The target is a cupin domain-containing protein from Phyllobacteriaceae.

Target sequence: MTATEQFIVEDGPYALWSPARIEDMQANIWSGKVGTVLVSETETFRVWHISIAPGERLPFHRHVLDYFWTVLSNGRARSHYEGGAVRETTYCAGDTRHFSFAPGEHMVHDLENVGDETLVFVTVEMKAGKNAPLAL

Starting nanobody binder, numbered sequentially like the target: QVKLQESGGGLVQPGGSLRLSCASSVPISSLLSMGWYRQAPGKQRELVAGITRGGGTKYADSVKGRFTISRDDAKNTVFLQMNSLTTEDTAVYYCNAALLRGVRATDYWGQGTQVTVSS

Predicted complex (target, then binder):
Amino acid sequence: MTATEQFIVEDGPYALWSPARIEDMQANIWSGKVGTVLVSETETFRVWHISIAPGERLPFHRHVLDYFWTVLSNGRARSHYEGGAVRETTYCAGDTRHFSFAPGEHMVHDLENVGDETLVFVTVEMKAGKNAPLAL
Amino acid sequence: QVKLQESGGGLVQPGGSLRLSCASSVPISSLLSMGWYRQAPGKQRELVAGITRGGGTKYADSVKGRFTISRDDAKNTVFLQMNSLTTEDTAVYYCNAALLRGVRATDYWGQGTQVTVSS
Repeated sequence: MTATEQFIVEDGPYALWSPARIEDMQANIWSGKVGTVLVSETETFRVWHISIAPGERLPFHRHVLDYFWTVLSNGRARSHYEGGAVRETTYCAGDTRHFSFAPGEHMVHDLENVGDETLVFVTVEMKAGKNAPLAL
Repeated sequence: QVKLQESGGGLVQPGGSLRLSCASSVPISSLLSMGWYRQAPGKQRELVAGITRGGGTKYADSVKGRFTISRDDAKNTVFLQMNSLTTEDTAVYYCNAALLRGVRATDYWGQGTQVTVSS
């Protein structure tokens, strides 16, 4: 596998979600904590590290800022999105992906490690843009 | 397209109460969430309270125990009951609603209602 690929698992409306996952989403729908640890913040950037052991997950969080990640590990993850969509992604180490948000647009999701390797990302949010940063 | 209209703002003494209302042009049962934000002069807009379609709520730490968000699906209206008000609560209060668009959502905003707590 030489490229990161994503698959549709479910399109909604939460039919296969456990009550615990729904509760986690509701508790974290406004959380700006888009990574495991905030490792650096300047006037213009927030830099996060993500480390997720097999079977573990990054809780639901809200993206409003333009951002990118670089994945530093191979692995497989499942993301559950506000609204009920579920996607599964197979990551290839070294891949980078960029995401941009229109004014007033957001995305809320989690990230669950469904593979055998620890998933490791660096995620960088750009604070100067179309939407204000969320308080942490 | 979601249109939101706030009402219930005004001038109140410290320790007093106000109830804000936000009427939606679409059924609020069709929205992911609704909420109240506030913005004081020179400050960033901040979440005050939010409520999801499933009834989950969240409050800013500064308002916990004093403010209550609620919804009435039959009236397509979300409410913010504000008790024990202080001058620090003075701000324009904005209603917000989130509409699902694929794996993302679009936020809609009302024009805001002024709340002034005078000492």

All structures here are computed models, and every binding outcome is a prediction drawn from them, not a measurement.

## Variant 1: CDR1

Problem: Binder Leu32 rests against target Glu82. What is the net effect of p.Leu32Glu on binding?

Solution: No net effect is predicted. Glu32 hydrogen-bonds to target Tyr14 but puts a negative charge beside Glu82, and the two effects may cancel. The starting design remains the template, the best design so far.

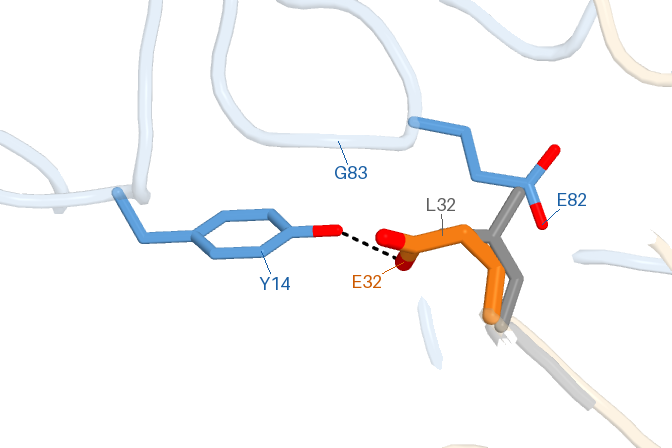
The p.Leu32Glu site with Tyr14, Glu82 and Gly83, showing the old side chain in gray, the new in orange and target residues in blue. Dashes in these pictures mark polar contacts in a single prediction; some don't hold up in repeat predictions, and the text doesn't count them.

## Variant 2: three loops

Problem: Binder Leu32 contacts target Glu82, Gly56 grazes Gln26, and Leu100 lies against Gly83. After p.Leu32Ile, p.Gly56Ser and p.Leu100Ser, is binding more or less avid?

Solution: Apparently neither, in the model. Ile32 keeps Glu82, while Ser56 settles against target Gln26 and Ser100 nearly loses Gly83, possibly an even trade. The template stays.

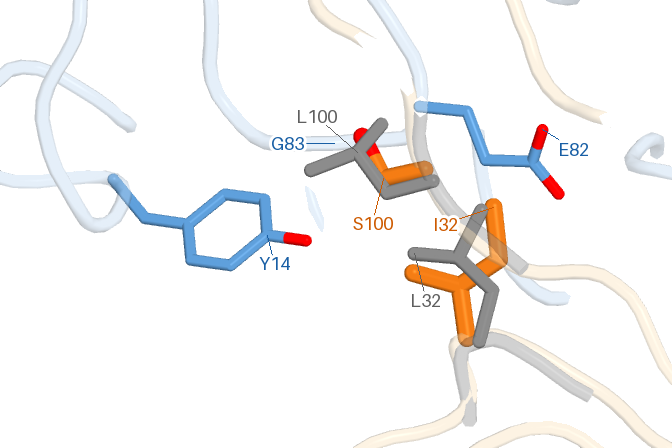
Mutations p.Leu32Ile and p.Leu100Ser with target Tyr14, Glu82 and Gly83.

## Variant 3: CDR2 and CDR3

Problem: Binder Gly56 skims target Gln26, and Val103 contacts Tyr81. Binder Arg104 lies along target Phe101 and Met107, salt-bridges Glu105 and hydrogen-bonds to the Ser100 backbone. Together, p.Gly56Leu, p.Val103Ile and p.Arg104Leu would impair recognition. True?

Solution: True, predicted recognition suffers badly, and the template stays. Leu56 meets target Gln26 and Ile103 adds Met107. Leu104 keeps the hydrophobic contacts but cannot make arginine's polar bonds, a likely cost, though it is not isolated here.

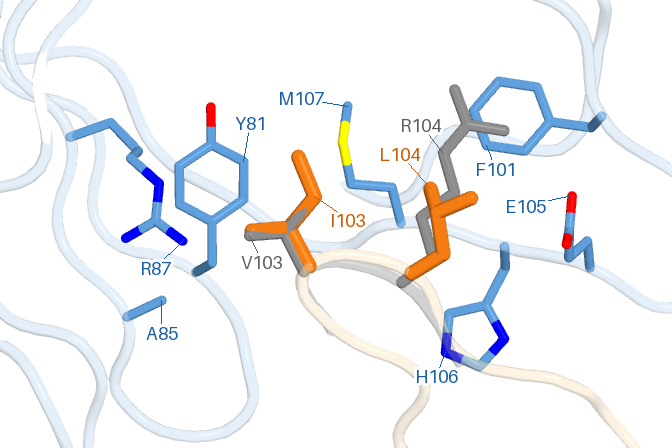
Mutations p.Arg104Leu and p.Val103Ile with target Tyr81, Phe101, Glu105 and Met107.

## Variant 4: the periphery

Problem: Binder Ser29 has no steady target contact, while Ile51 only brushes target Trp30 and Ala98 brushes His106. Is a variant with p.Ser29Asn, p.Ile51Tyr and p.Ala98Ser at least as good as the template?

Solution: Yes, it is predicted to surpass it, and becomes the template. The binder shifts, bringing its Tyr37 against target Trp30 and drawing Thr52 and Lys58 away. None of the new side chains gains a contact, so the cause is unclear.

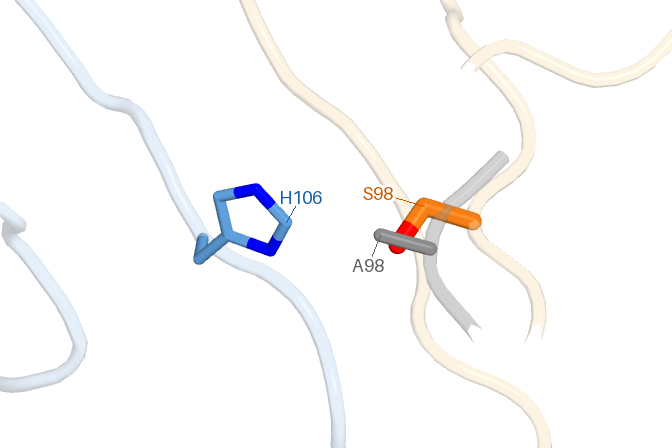
Mutation p.Ala98Ser beside target His106.

## Variant 5: along CDR2

Problem: Binder Thr52 grazes target Tyr14 and Glu82, Gly54 grazes Tyr14, and Lys58 skims Gln26 and Ala27. Briefly: p.Thr52Asn, p.Gly54Ser, p.Lys58Phe and binding?

Solution: No predicted effect, so the template stays. Ser54 meets target Tyr14 and Phe58 meets Gln26, but Asn52 hardly reaches Tyr14. These additions may be too modest to matter.

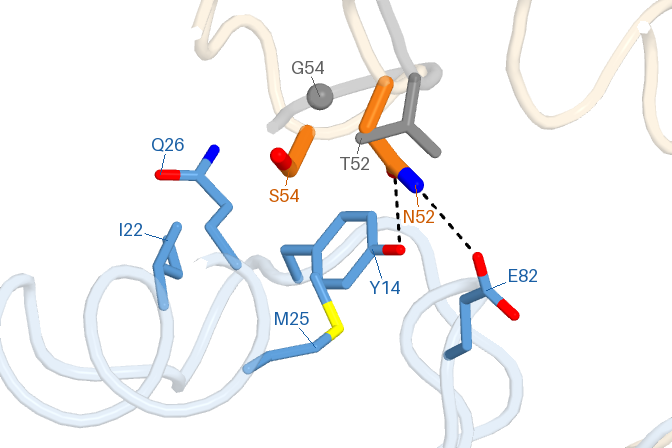
Mutations p.Thr52Asn and p.Gly54Ser with target Tyr14, Gln26 and Glu82.

## Variant 6: position 56

Problem: Binder Gly56 only brushes target Gln26. What happens to binding with p.Gly56Leu alone?

Solution: Predicted binding increases, and this becomes the template. Leu56 nestles against target Tyr14 and Ile22, probably burying hydrophobic surface that glycine cannot cover. The binder shifts too: its Arg53 salt-bridges target Asp11, and its Thr57 backbone hydrogen-bonds to Gln26. In variant 3, this leucine had different companions and met Gln26 instead.

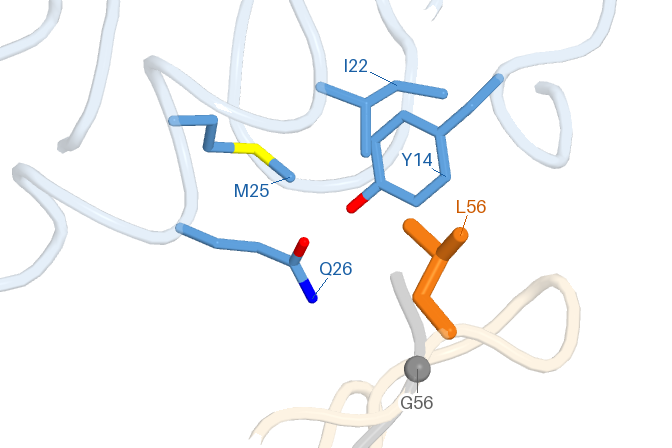
Mutation p.Gly56Leu with target Tyr14, Ile22, Met25 and Gln26.

## Variant 7: position 58

Problem: Binder Lys58 now lies against target Gln26. What is the net effect of p.Lys58Phe?

Solution: None is predicted, and the template stays. The ring seems simply to replace lysine's contact with Gln26.

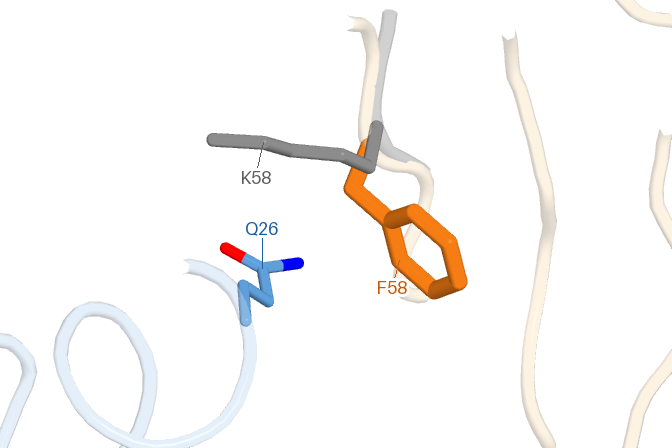
Mutation p.Lys58Phe beside target Gln26.

## Variant 8: along CDR3

Problem: Binder Ser98 grazes target His106, Val103 contacts Phe7 and Tyr81, and Thr106 skims Pro103 through Glu105. After p.Ser98Tyr, p.Val103Thr and p.Thr106Val, is binding more or less avid?

Solution: Much less avid, the model suggests, so the template stays. Tyr98 reaches target Glu82 and His106, Thr103 trades Phe7 for Arg87, and Val106 meets Glu105. However, the CDR2 bonds to target Asp11 and Gln26 disappear. Bulk at 98 or polarity at 103 may unseat the binder.

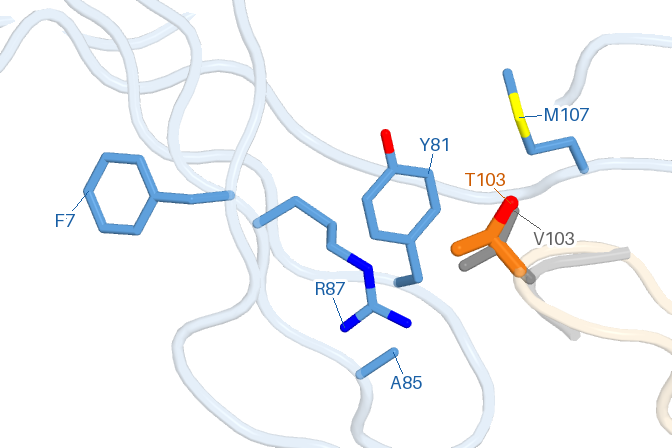
Mutation p.Val103Thr with target Phe7, Tyr81 and Arg87.

## Variant 9: position 57

Problem: The backbone of binder Thr57 hydrogen-bonds to target Gln26. Introducing p.Thr57Tyr would impair recognition. True?

Solution: Not true; predicted recognition holds steady. Tyr57 loses the bond and only grazes Gln26, suggesting that this bond is dispensable. The template stays.

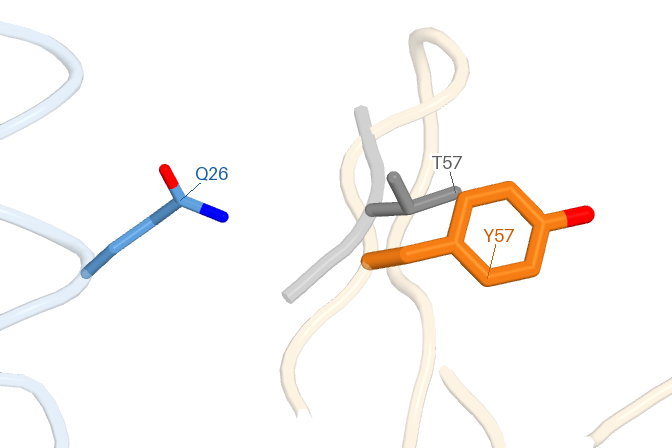
Mutation p.Thr57Tyr beside target Gln26.

## Variant 10: positions 52, 54 and 105

Problem: Binder Thr52 brushes target Tyr14, and Gly54 has no steady contact. Binder Ala105 rests on target His106, their backbones hydrogen-bonded. Is a variant with p.Thr52Gln, p.Gly54Lys and p.Ala105Ser at least as good as the template?

Solution: Yes, it is predicted to match it, so the template stays. Gln52 hydrogen-bonds to target Tyr14 and Glu82, Lys54 meets Tyr14, and little Ser105 keeps alanine's contacts. The new bonds may merely replace bonds to water.

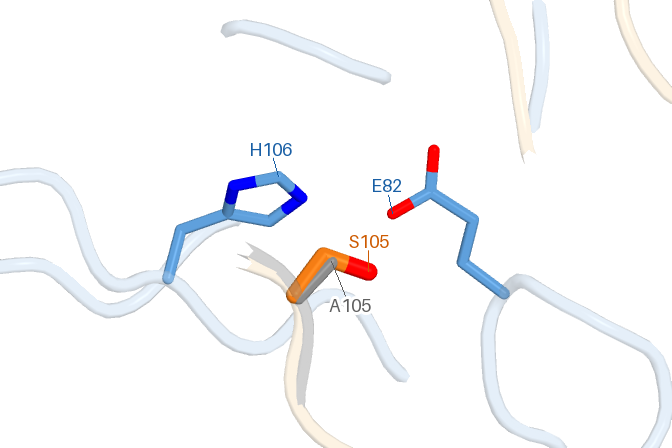
Mutation p.Ala105Ser with target Glu82 and His106.

## Variant 11: position 104

Problem: Binder Arg104 engages target Ser100, Phe101, Glu105 and Met107. Briefly: p.Arg104His and binding?

Solution: It impairs predicted binding, and the template stays. His104 keeps the packing and hydrogen-bonds to target Glu105, but loses the salt bridge and the Ser100 backbone bond. Binder Arg53 also releases target Asp11. As variant 3 hinted, arginine's reach and charge probably both matter.

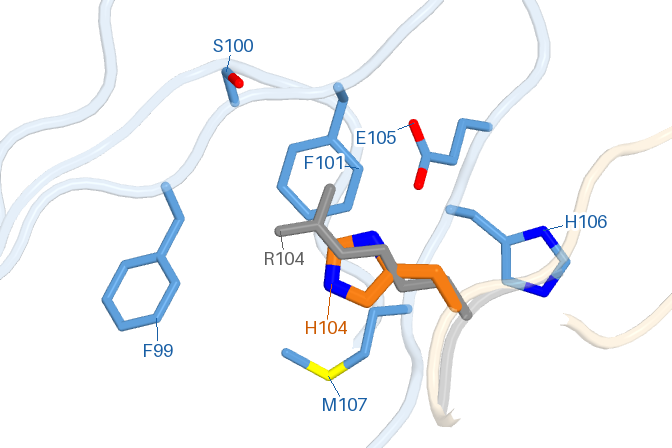
Mutation p.Arg104His with target Ser100, Phe101, Glu105 and Met107.

## Variant 12: position 105

Problem: Binder Ala105 sits against target His106, backbone bonded to backbone. What happens with p.Ala105His?

Solution: Predicted binding decreases sharply, and the template stays. His105 keeps those contacts and even hydrogen-bonds to the target Glu82 backbone, so lost contacts do not explain the drop. The ring may be too large for a space that accepts alanine or serine.

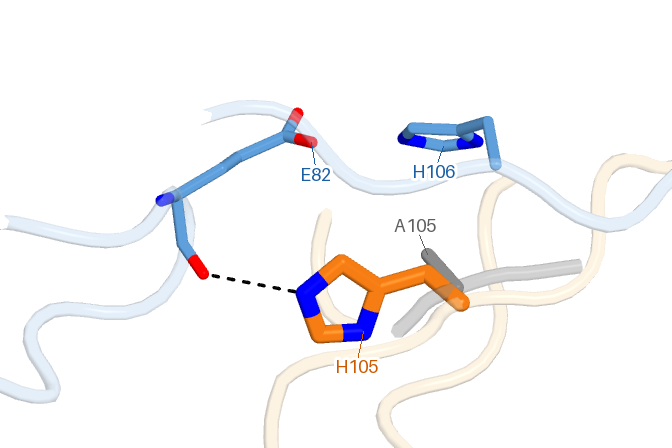
Mutation p.Ala105His with target Glu82 and His106.

## Variant 13: positions 56, 57 and 105

Problem: Binder Leu56 covers target Tyr14 and Ile22, Thr57 bonds to Gln26, and Ala105 pairs with His106. What is the net effect of p.Leu56Phe, p.Thr57Gly and p.Ala105Thr?

Solution: A large predicted loss, so the template stays. Phe56 trades target Tyr14 for Gln26, Gly57 loses contact, and Thr105 adds a hydrogen bond to Glu82. Crowding at 105 or poorer packing at 56 could be responsible.

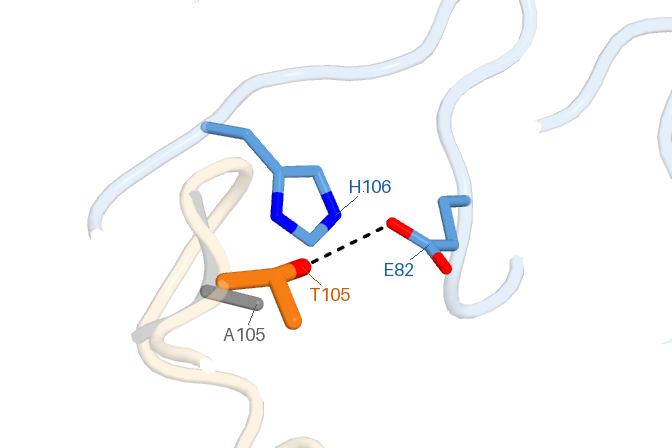
Mutation p.Ala105Thr with target Glu82 and His106.

## Variant 14: positions 51, 52 and 58

Problem: Binder Tyr51 has no steady contact, Thr52 grazes target Tyr14, and Lys58 contacts Gln26. After p.Tyr51Ile, p.Thr52Asn and p.Lys58Phe, is binding more or less avid?

Solution: More avid, by prediction, and this becomes the template. The restored Ile51 stays clear of the target, Asn52 hydrogen-bonds to target Tyr14, and Phe58 spreads over Met25, Gln26 and Ile29. The gain comes despite losing the salt bridge to target Asp11 and a hydrogen bond to Trp30. Asn52 and Phe58 brought no gain in earlier variants, so the benefit probably depends on the combination.

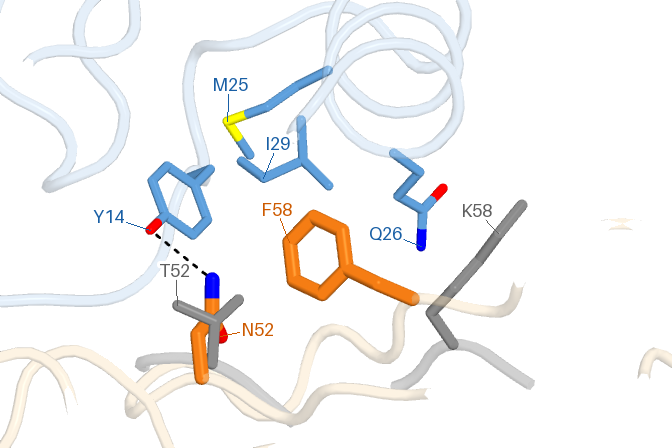
Mutations p.Lys58Phe and p.Thr52Asn with target Tyr14, Met25, Gln26 and Ile29.

## Variant 15: positions 53, 56 and 103

Problem: Binder Arg53 now hydrogen-bonds to the target Gly83 backbone, Leu56 covers Tyr14 and Ile22, and Val103 contacts Tyr81 and Arg87. Together, p.Arg53His, p.Leu56Met and p.Val103Ile would impair recognition. True?

Solution: True, predicted recognition is much worse, and the template stays. Ile103 adds target Met107, but His53 loses contact and Met56 leaves Tyr14. Binder Asn52 and Thr57 also lose their hydrogen bonds. CDR2 seems to loosen, though no single mutation can be blamed.

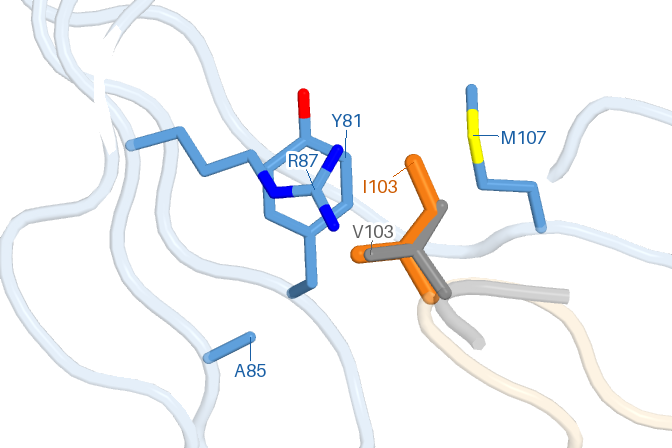
Mutation p.Val103Ile with target Tyr81, Arg87 and Met107.

## What the target wants

Variant 14 is the best overall, with a confidently modeled interface and far better predicted binding than the start. It carries p.Ser29Asn, p.Thr52Asn, p.Gly56Leu, p.Lys58Phe and p.Ala98Ser.

Final sequence: QVKLQESGGGLVQPGGSLRLSCASSVPINSLLSMGWYRQAPGKQRELVAGINRGGLTFYADSVKGRFTISRDDAKNTVFLQMNSLTTEDTAVYYCNASLLRGVRATDYWGQGTQVTVSS

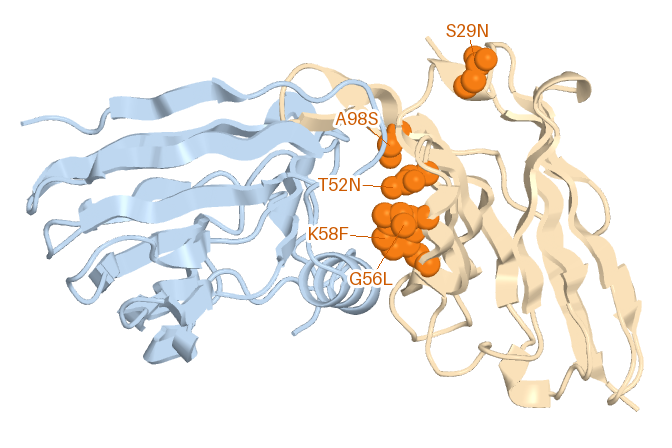
The final complex, with the target pale blue, the binder pale orange and changed side chains as orange spheres.

In CDR3, the predictions favor arginine at 104, pairing with target Glu105, and a small residue at 105 against target His106. Binder Asp107, never mutated, salt-bridges target Arg62. Valine at 103, beside target Tyr81, is the cautious choice, since every variant replacing it fared badly, though always with other mutations.

In CDR2, they favor leucine at 56 against target Tyr14 and Ile22. Asn52 bonding to Tyr14 and Phe58 covering Met25, Gln26 and Ile29 are favored as a set with Ile51. Binder positions 32 and 57 look tolerant.

The predictions argue against shortening or neutralizing binder Arg104, adding bulk at 105, and treating an extra hydrogen bond as a gain in itself.